# Side-chain swaps in a minibinder against a bacterial cupin

The target is a bacterial cupin domain-containing protein. Its site combines a helical stretch, several strands and neighboring loops, with nonpolar patches among charged residues.

Target sequence: MSTEPRVLKFDDIEWVDESKNANAPKELIEKAKELGAGRKHVARGVGGLWCQYSTMPAGYHVPPHSHDQNELLIVVSGGCEVWPSGANGPSMELRAKDSVILAANHEYSFTCGDDGMEFFVLRPGDAAASFG

The binder has 64 residues and meets the site with two helices.

Starting binder: QIISKKSKDEQIKMLQEMYKIVNKMYKKVKKSGHNKNTKKLIKILERQLNMIIFMFMALDESSQ

The predicted pose of the binder on its target:
């Protein structure tokens, strides 16, 4: 049996320790933590699913970027303004229970609203990010 | 002109250079005190630092 059920309790999943990212400056990592930015690896390839929980503070801007896998972003709380068709295209507001689907290599950006945002990202596997 | 996508390592190097520049400006502006002009500039620089934070976290998501 290659895919036995697993219960993934949020409180049993550890927060990613960003200080272990040797590439990122430690002062910057501490600032992100103070602002309330964080993430949990819910699933990393178990059963072919990738899922990350993230929290971002008010006004957090995610610059134009893409991933080389299809992506579903689901808002849990708060919200954002998303540009799903590039910076010069129309924006749309996402609130709790809203989602956006982005095809592999499709560039998008978003800005968190006044209450910040909690959200899940689901992908069919590991993905490489690209900026610009 | 055909432009290849940058590798993870190339993007990390670019981010580290961006951070040095933005952080140096941020520290200088914060030392200048808090008046109307520096408050606006501080907000701009903090937004840039937040974008750099995200980019480092996003590049770290890959197991590659």
């Amino acid at each position: 049996m290659s895919t036995e059920p697993r219960v993934l309790k949020f409180d049993d999943i550890e927060w990613v320790d960003e200080s272990k990212n040797a590439n990122a400056p430690k002062e910057l990592i501490e600032k992100a933590k103070e602002l309330g930015a964080g993430r949990k690896h819910v699933a990393r390839g178990v059963g072919g699913l990738w899922c990350q929980y993230s929290t971002m503070p008010a006004g957090y801007h995610v610059p134009p970027h893409s991933h080389d896998q299809n992506e579903l972003l689901i808002v849990v709380s708060g919200g954002c303004e998303v540009w799903p068709s590039g910076a010069n295209g129309p924006s749309m507001e996402l609130r709790a229970k809203d989602s956006v689907i982005l095809a592999a290599n499709h560039e998008y950006s978003f800005t968190c609203g006044d209450d910040g945002m909690e959200f899940f990202v689901l992908r069919p596997g590991d993905a490489a990010a690209s900026f610009g | 002109q055909i432009i290849s996508k940058k590798s993870k390592d190339e993007q990390i190097k670019m981010l580290q250079e961006m951070y040095k520049i933005v952080n140096k400006m941020y520290k200088k502006v914060k030392k200048s005190g808090h008046n109307k002009n520096t408050k606006k500039l501080i907000k701009i620089l903090e937004r840039q630092l937040n974008m750099i934070i995200f980019m480092f976290m996003a590049l770290d998501e890959s197991s590659q």

Binding has not been measured, and every structure and outcome here is a computed prediction. Each mutant is made from, and compared with, the best design so far, called the parent.

## D60G

Binder D60, in helix 2, forms a salt bridge with target R39 and touches N21, but sits near the negative E18. What happens without its side chain?

Prediction: The mutant ranks worse, and its position on the target is uncertain. Losing the bridge and loosening the helix with glycine may both contribute.

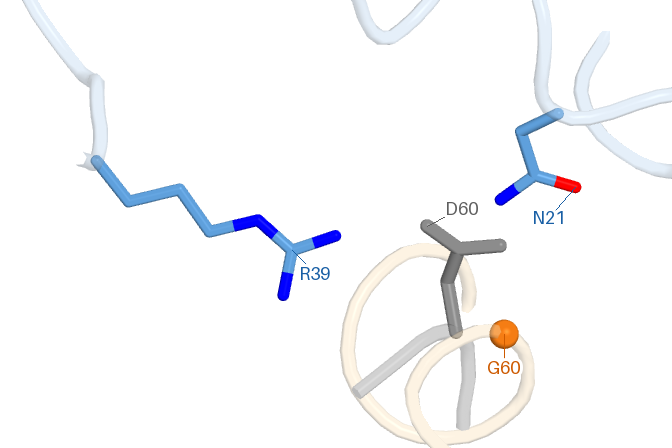
D60G near target N21 and R39, with the old side chain gray, the new residue orange and target residues blue. Here and below, any dashes link polar atoms that lie close in one sampled model; the description keeps to bonds found in a majority of the models.

## E46D

Binder E46, in helix 2, only grazes target K31. Does shortening this acid matter?

Prediction: The swap is expected to enhance affinity, and this mutant becomes the parent. D46 makes a salt bridge with K31, perhaps because the shorter side chain holds its charge in place more readily.

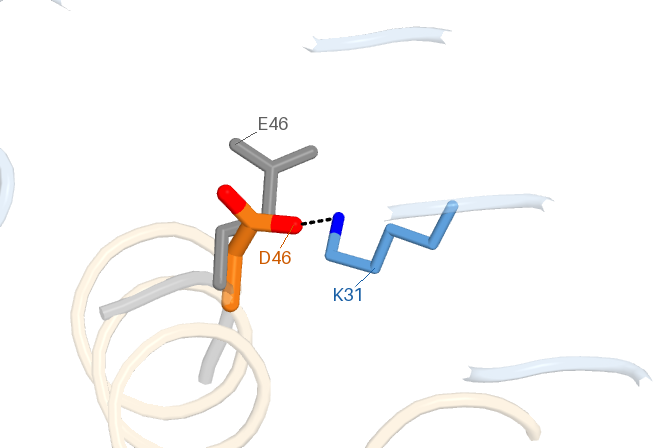
E46D beside target K31.

## K5L+D46E+F54Y

Binder loop residue K5 hydrogen-bonds to target N105. In helix 2, D46 pairs with target K31, and F54 rests against target M56, V62, H65 and F131. How do these swaps fare together?

Prediction: Computed binding goes down. L5 has no lasting contact, E46 keeps the bridge here, and Y54 adds packing with target Y60 and a hydrogen bond to H65. The lost N105 bond or a hydroxyl in nonpolar surroundings could be responsible.

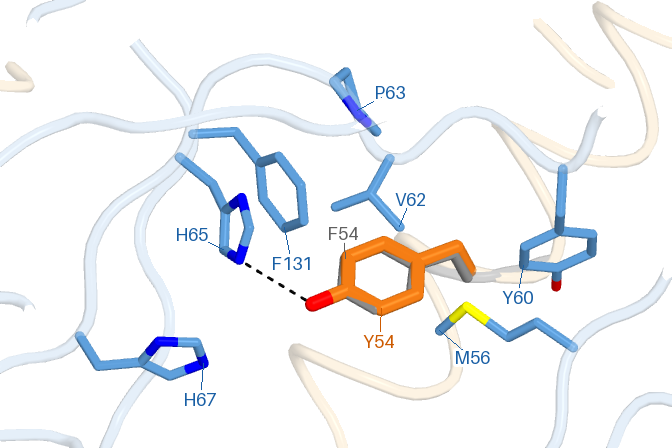
F54Y among target M56, Y60, V62, P63, H65, H67 and F131.

## I2R

Binder I2 lies in a loop with no persistent target contact. What does a positive charge do there?

Prediction: The ranking is about the same, so the parent stays. R2 finds no regular partner either, which probably explains the indifference.

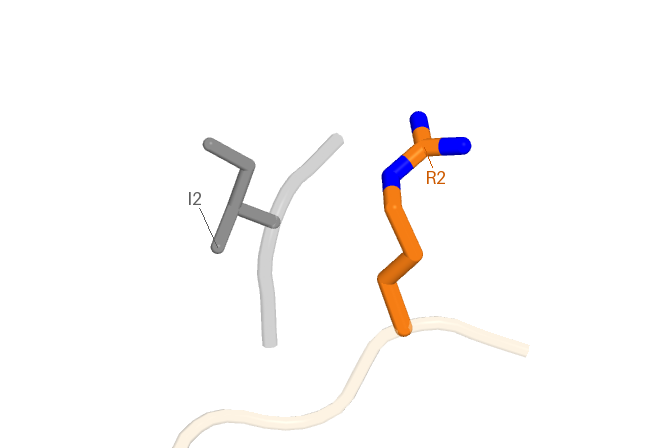
I2R, with the old binder overlaid on the new pose and no target residue close enough to draw.

## M57Q

Binder M57, in helix 2, leans on target E18 and has a backbone hydrogen bond to R39. Would an amide suit these charged neighbors?

Prediction: The calculation disfavors it. Q57 keeps those contacts and adds a hydrogen bond to E18, but that bond may not repay the cost of stripping water from the amide.

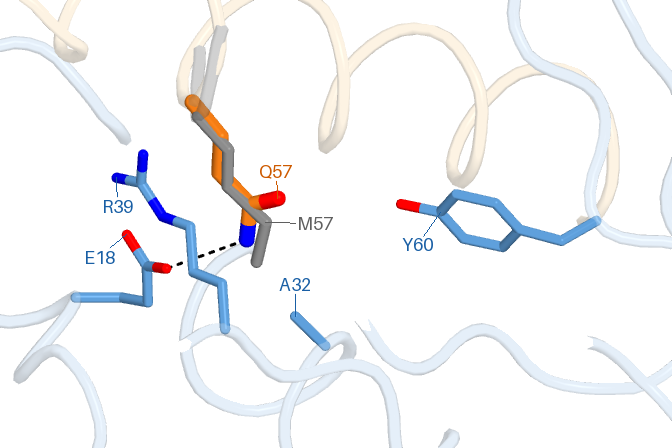
M57Q with target E18, A32, R39 and Y60.

## D60H

Binder D60 touches target N21 and is attracted to R39 while close to E18's like charge. How does a mostly neutral ring compare?

Prediction: The swap is expected to hurt. H60 keeps N21 but loses the bridge, and binder E61 lets go of target Q52. Together with D60G, this suggests that pairing with R39 outweighs repulsion from E18.

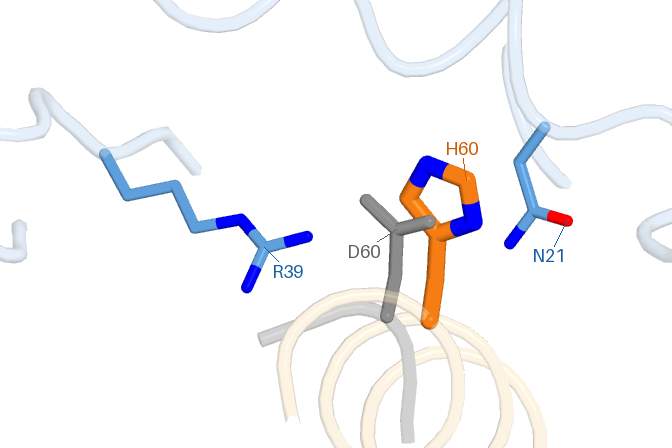
D60H beside target N21 and R39.

## S62L

Binder S62, in the loop after helix 2, brushes target D126, A127 and A128. What comes of a larger, nonpolar residue?

Prediction: This mutant ranks worse. L62 still only skims that loop, and binder S63 loses its hydrogen bonding to D126. Leucine seems to disturb polar contacts while burying little in return.

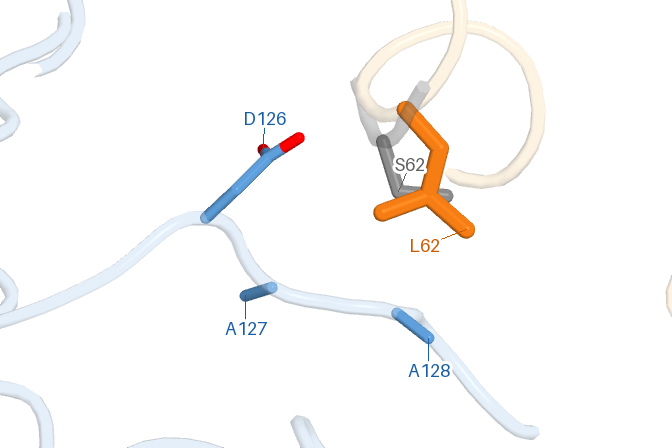
S62L near target D126, A127 and A128.

## Q16L+R47L+M55W

Binder Q16, in helix 1, hydrogen-bonds to the backbone of target N23. In helix 2, R47 touches and hydrogen-bonds to target H61, while M55 meets target P63 and F131. What follows from this more hydrophobic set?

Prediction: Computed binding drops sharply. L16 rests on target P25, L47 hardly reaches G59 and H61, and W55 keeps F131 but loses P63. Lost hydrogen bonds and added bulk are plausible causes that this mutant cannot separate.

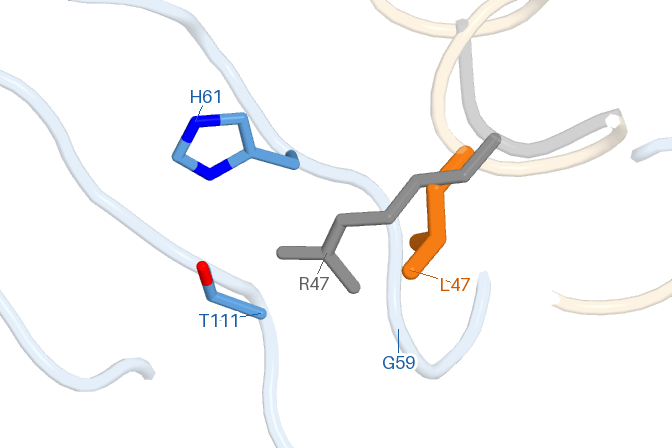
R47L with target G59, H61 and T111.

## M55F

Binder M55 lies against target P63 and F131. How does an aromatic ring do here as the only swap?

Prediction: It is expected to reduce affinity greatly. F55 keeps both partners and adds target H65, yet binder E61 loses target Q52 and S63 loses its backbone bond to target D126. The rigid ring may unsettle the end of helix 2.

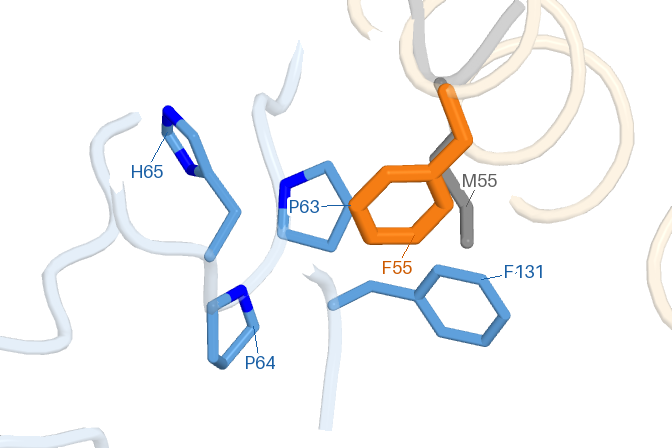
M55F against target P63, P64, H65 and F131.

## R47Q+I52T+A58P

Along helix 2, binder R47 bonds to target H61, I52 touches target L28, and A58 touches target F131. What is the combined effect?

Prediction: The mutant ranks far worse, with no reliable placement. Proline lacks the backbone NH that a helix uses, making it a suspect, though the lost charge and smaller nonpolar surface may also matter.

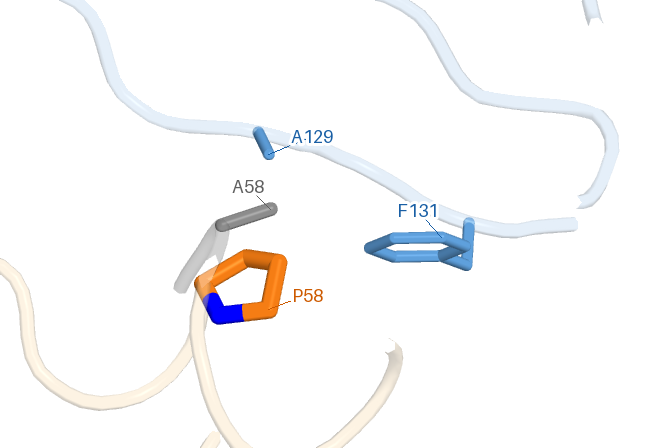
A58P near target A129 and F131.

## Y19V

Binder Y19, in helix 1, covers target P25 and L28 and hydrogen-bonds to E27. Does a small, branched side chain suit this spot?

Prediction: Valine is strongly disfavored by the calculation, which yields no trustworthy bound arrangement. It is probably too short to cover the target helix as the ring does.

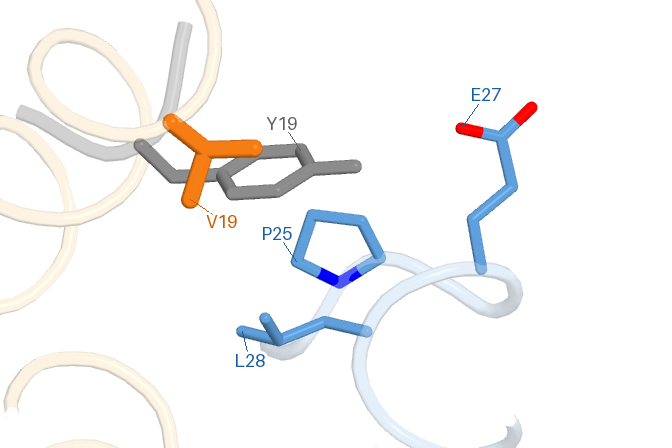
Y19V with target P25, E27 and L28.

## D46L+N50Q+E61S

In helix 2, binder D46 pairs with target K31 and N50 touches target Y60. Binder E61 bridges to target R123, lies against W50 and Q52, hydrogen-bonds to Q52 and has a backbone bond to R44. What if all three change?

Prediction: The swaps are expected to hurt badly, and the binder cannot be placed with confidence. Removing the acids that face K31 and R123 is a likely cause, though no swap is isolated.

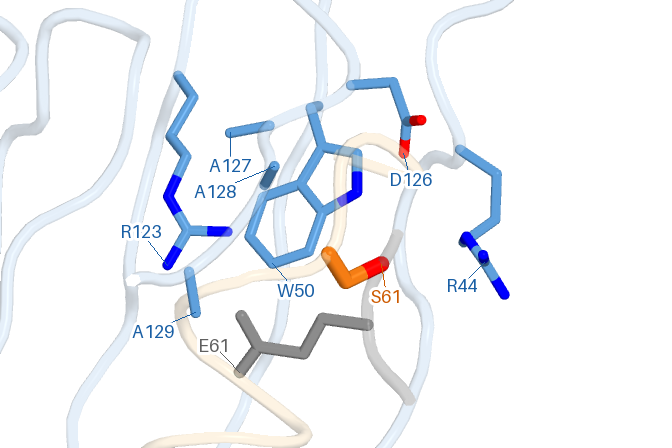
E61S, overlaid on the earlier design's pose, with target R44, W50, R123 and D126 through A129.

## Y19W+I53F+F54M

Binder Y19 contacts target P25, E27 and L28. In helix 2, I53 meets target L28, K31 and A32, and F54 meets target M56, V62, H65 and F131. What does redistributing the aromatic bulk do?

Prediction: Computed binding goes up greatly, and this mutant becomes the parent. W19 covers P25 and L28 without the E27 bond. F53 fits against target L28, I29, A32, A37 and Y60, and M54 against target M56, Y60, H61, V62 and F110. Binder N50 gains a hydrogen bond to Y60. A ring beside a flexible methionine may fill the space between helix and strands better, but the credit belongs to the set.

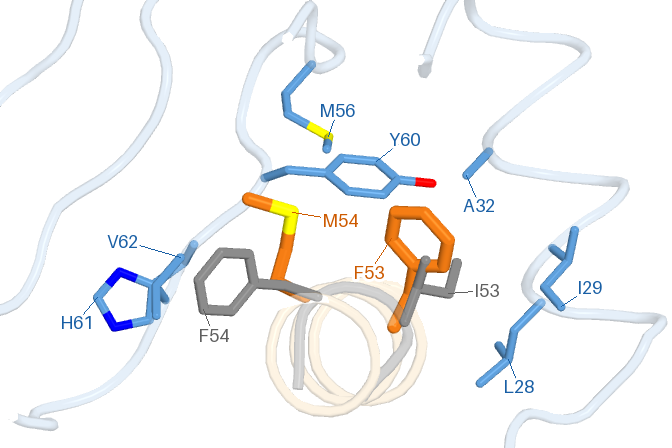
I53F+F54M among target L28, I29, A32, M56, Y60, H61 and V62.

## M51W+M57Q+E61D

Binder M51, in helix 2, touches target H61 and P63. M57 contacts target E18 and R39, and E61 engages target W50, Q52 and R123. How does the new parent take these swaps?

Prediction: The mutant ranks far worse, and the binder shifts. W51 keeps only P63, Q57 bonds to E18 and touches R39, and D61 has no stable partner. Aspartate may be too short to reach R123, and M57Q is already disfavored alone.

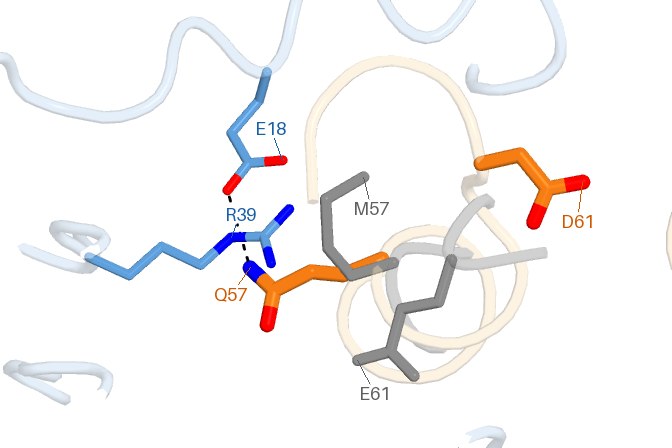
M57Q+E61D with target E18 and R39, the old binder overlaid on the new pose.

## Q11R+M51W+D60H

Binder Q11, in helix 1, hydrogen-bonds to the target backbone at A129 and F131. M51 rests on target H61 and P63, and D60 pairs with target R39. What do larger residues bring?

Prediction: They are expected to reduce affinity substantially. R11 has no lasting contact, W51 keeps only H61, and H60 touches target N21 without the bridge. The lost polar links probably contribute.

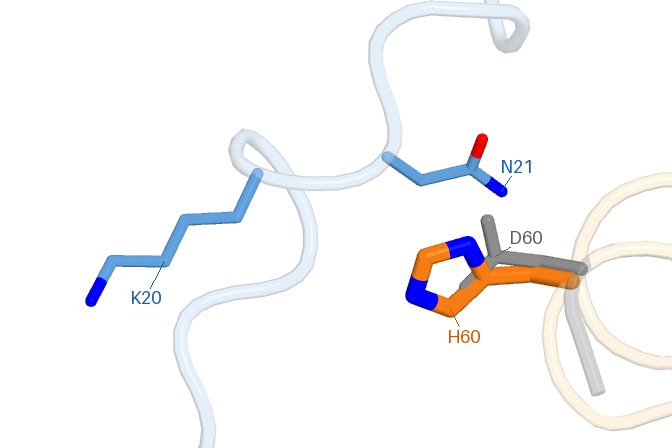
D60H near target K20 and N21, the old binder overlaid on the new pose.

## I2R+Q16W+R47N

In this parent, binder I2 and R47 have no consistent partners, while Q16 bonds to the backbone of target N23. Which way does this combination go?

Prediction: Computed binding goes down. W16 keeps the bond and adds target P25, while R2 and N47 stay unengaged. These local contacts do not explain the decline, though binder K5 and N50 lose hydrogen bonds elsewhere.

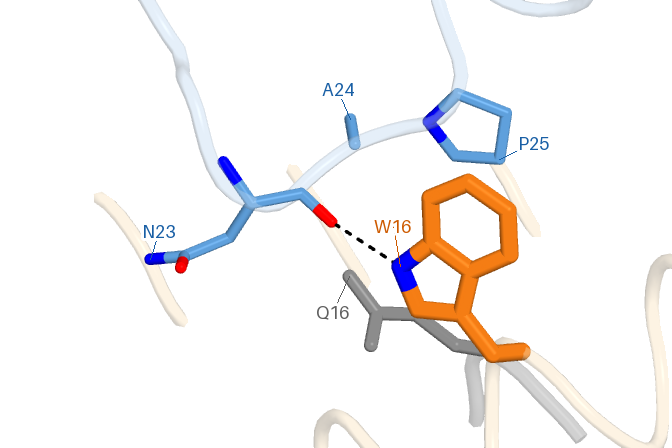
Q16W beside target N23, A24 and P25.

## I2V+F53W+D60H

Binder I2 has no settled contact, F53 sits among target L28, I29, A32, A37 and Y60, and D60 bridges to target R39. How does this trio compare?

Prediction: The calculation strongly disfavors it. V2 stays unengaged, W53 trades A37 for target E18, and H60 exchanges the bridge for contact with target N21. Binder M54 also loses target F110, hinting at crowding, but D60H is disfavored alone, so tryptophan's share is unclear.

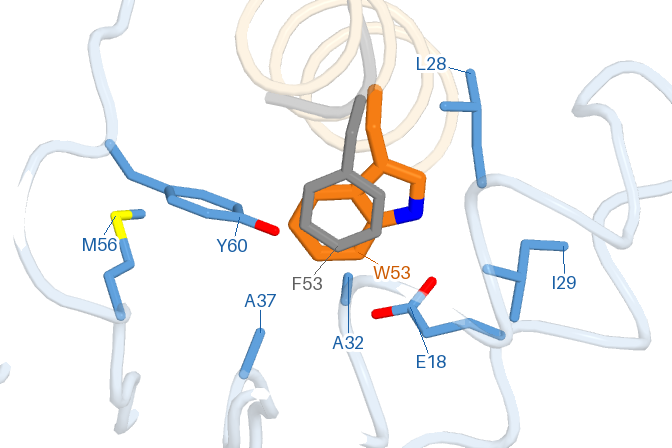
F53W among target E18, L28, I29, A32, A37, M56 and Y60.

## What this target wants from a binder

The best design carries Y19W+E46D+I53F+F54M. It ranks far better than the start, and its interface is predicted with confidence.

Final binder: QIISKKSKDEQIKMLQEMWKIVNKMYKKVKKSGHNKNTKKLIKILDRQLNMIFMMFMALDESSQ

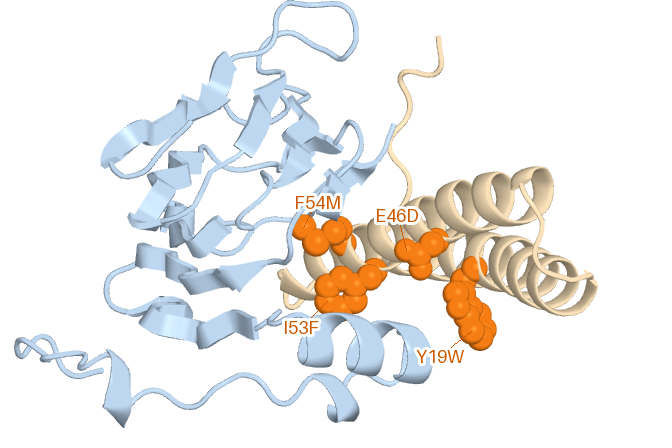
The final complex, with the target pale blue, the binder pale orange and side chains that differ from the start as orange spheres.

The predictions favor a nonpolar center: a large aromatic at binder position 19 over target P25 and L28, together with phenylalanine at 53 and methionine at 54 against the target's helix and strands. They also prefer flexible methionine to the replacements tried at 55 and 57.

Around that center, they favor binder acids facing target bases: D46 with K31, D60 with R39 and, on evidence from combined swaps, E61 with R123. Binder Q11 and Q16 supply hydrogen bonds to the target backbone.

They argue against valine at binder position 19, rings at 55, glutamine at 57, losing the acid at 60, leucine at 62 and probably proline within helix 2. An added contact can accompany weaker predicted binding, so each swap needs judging across the whole interface.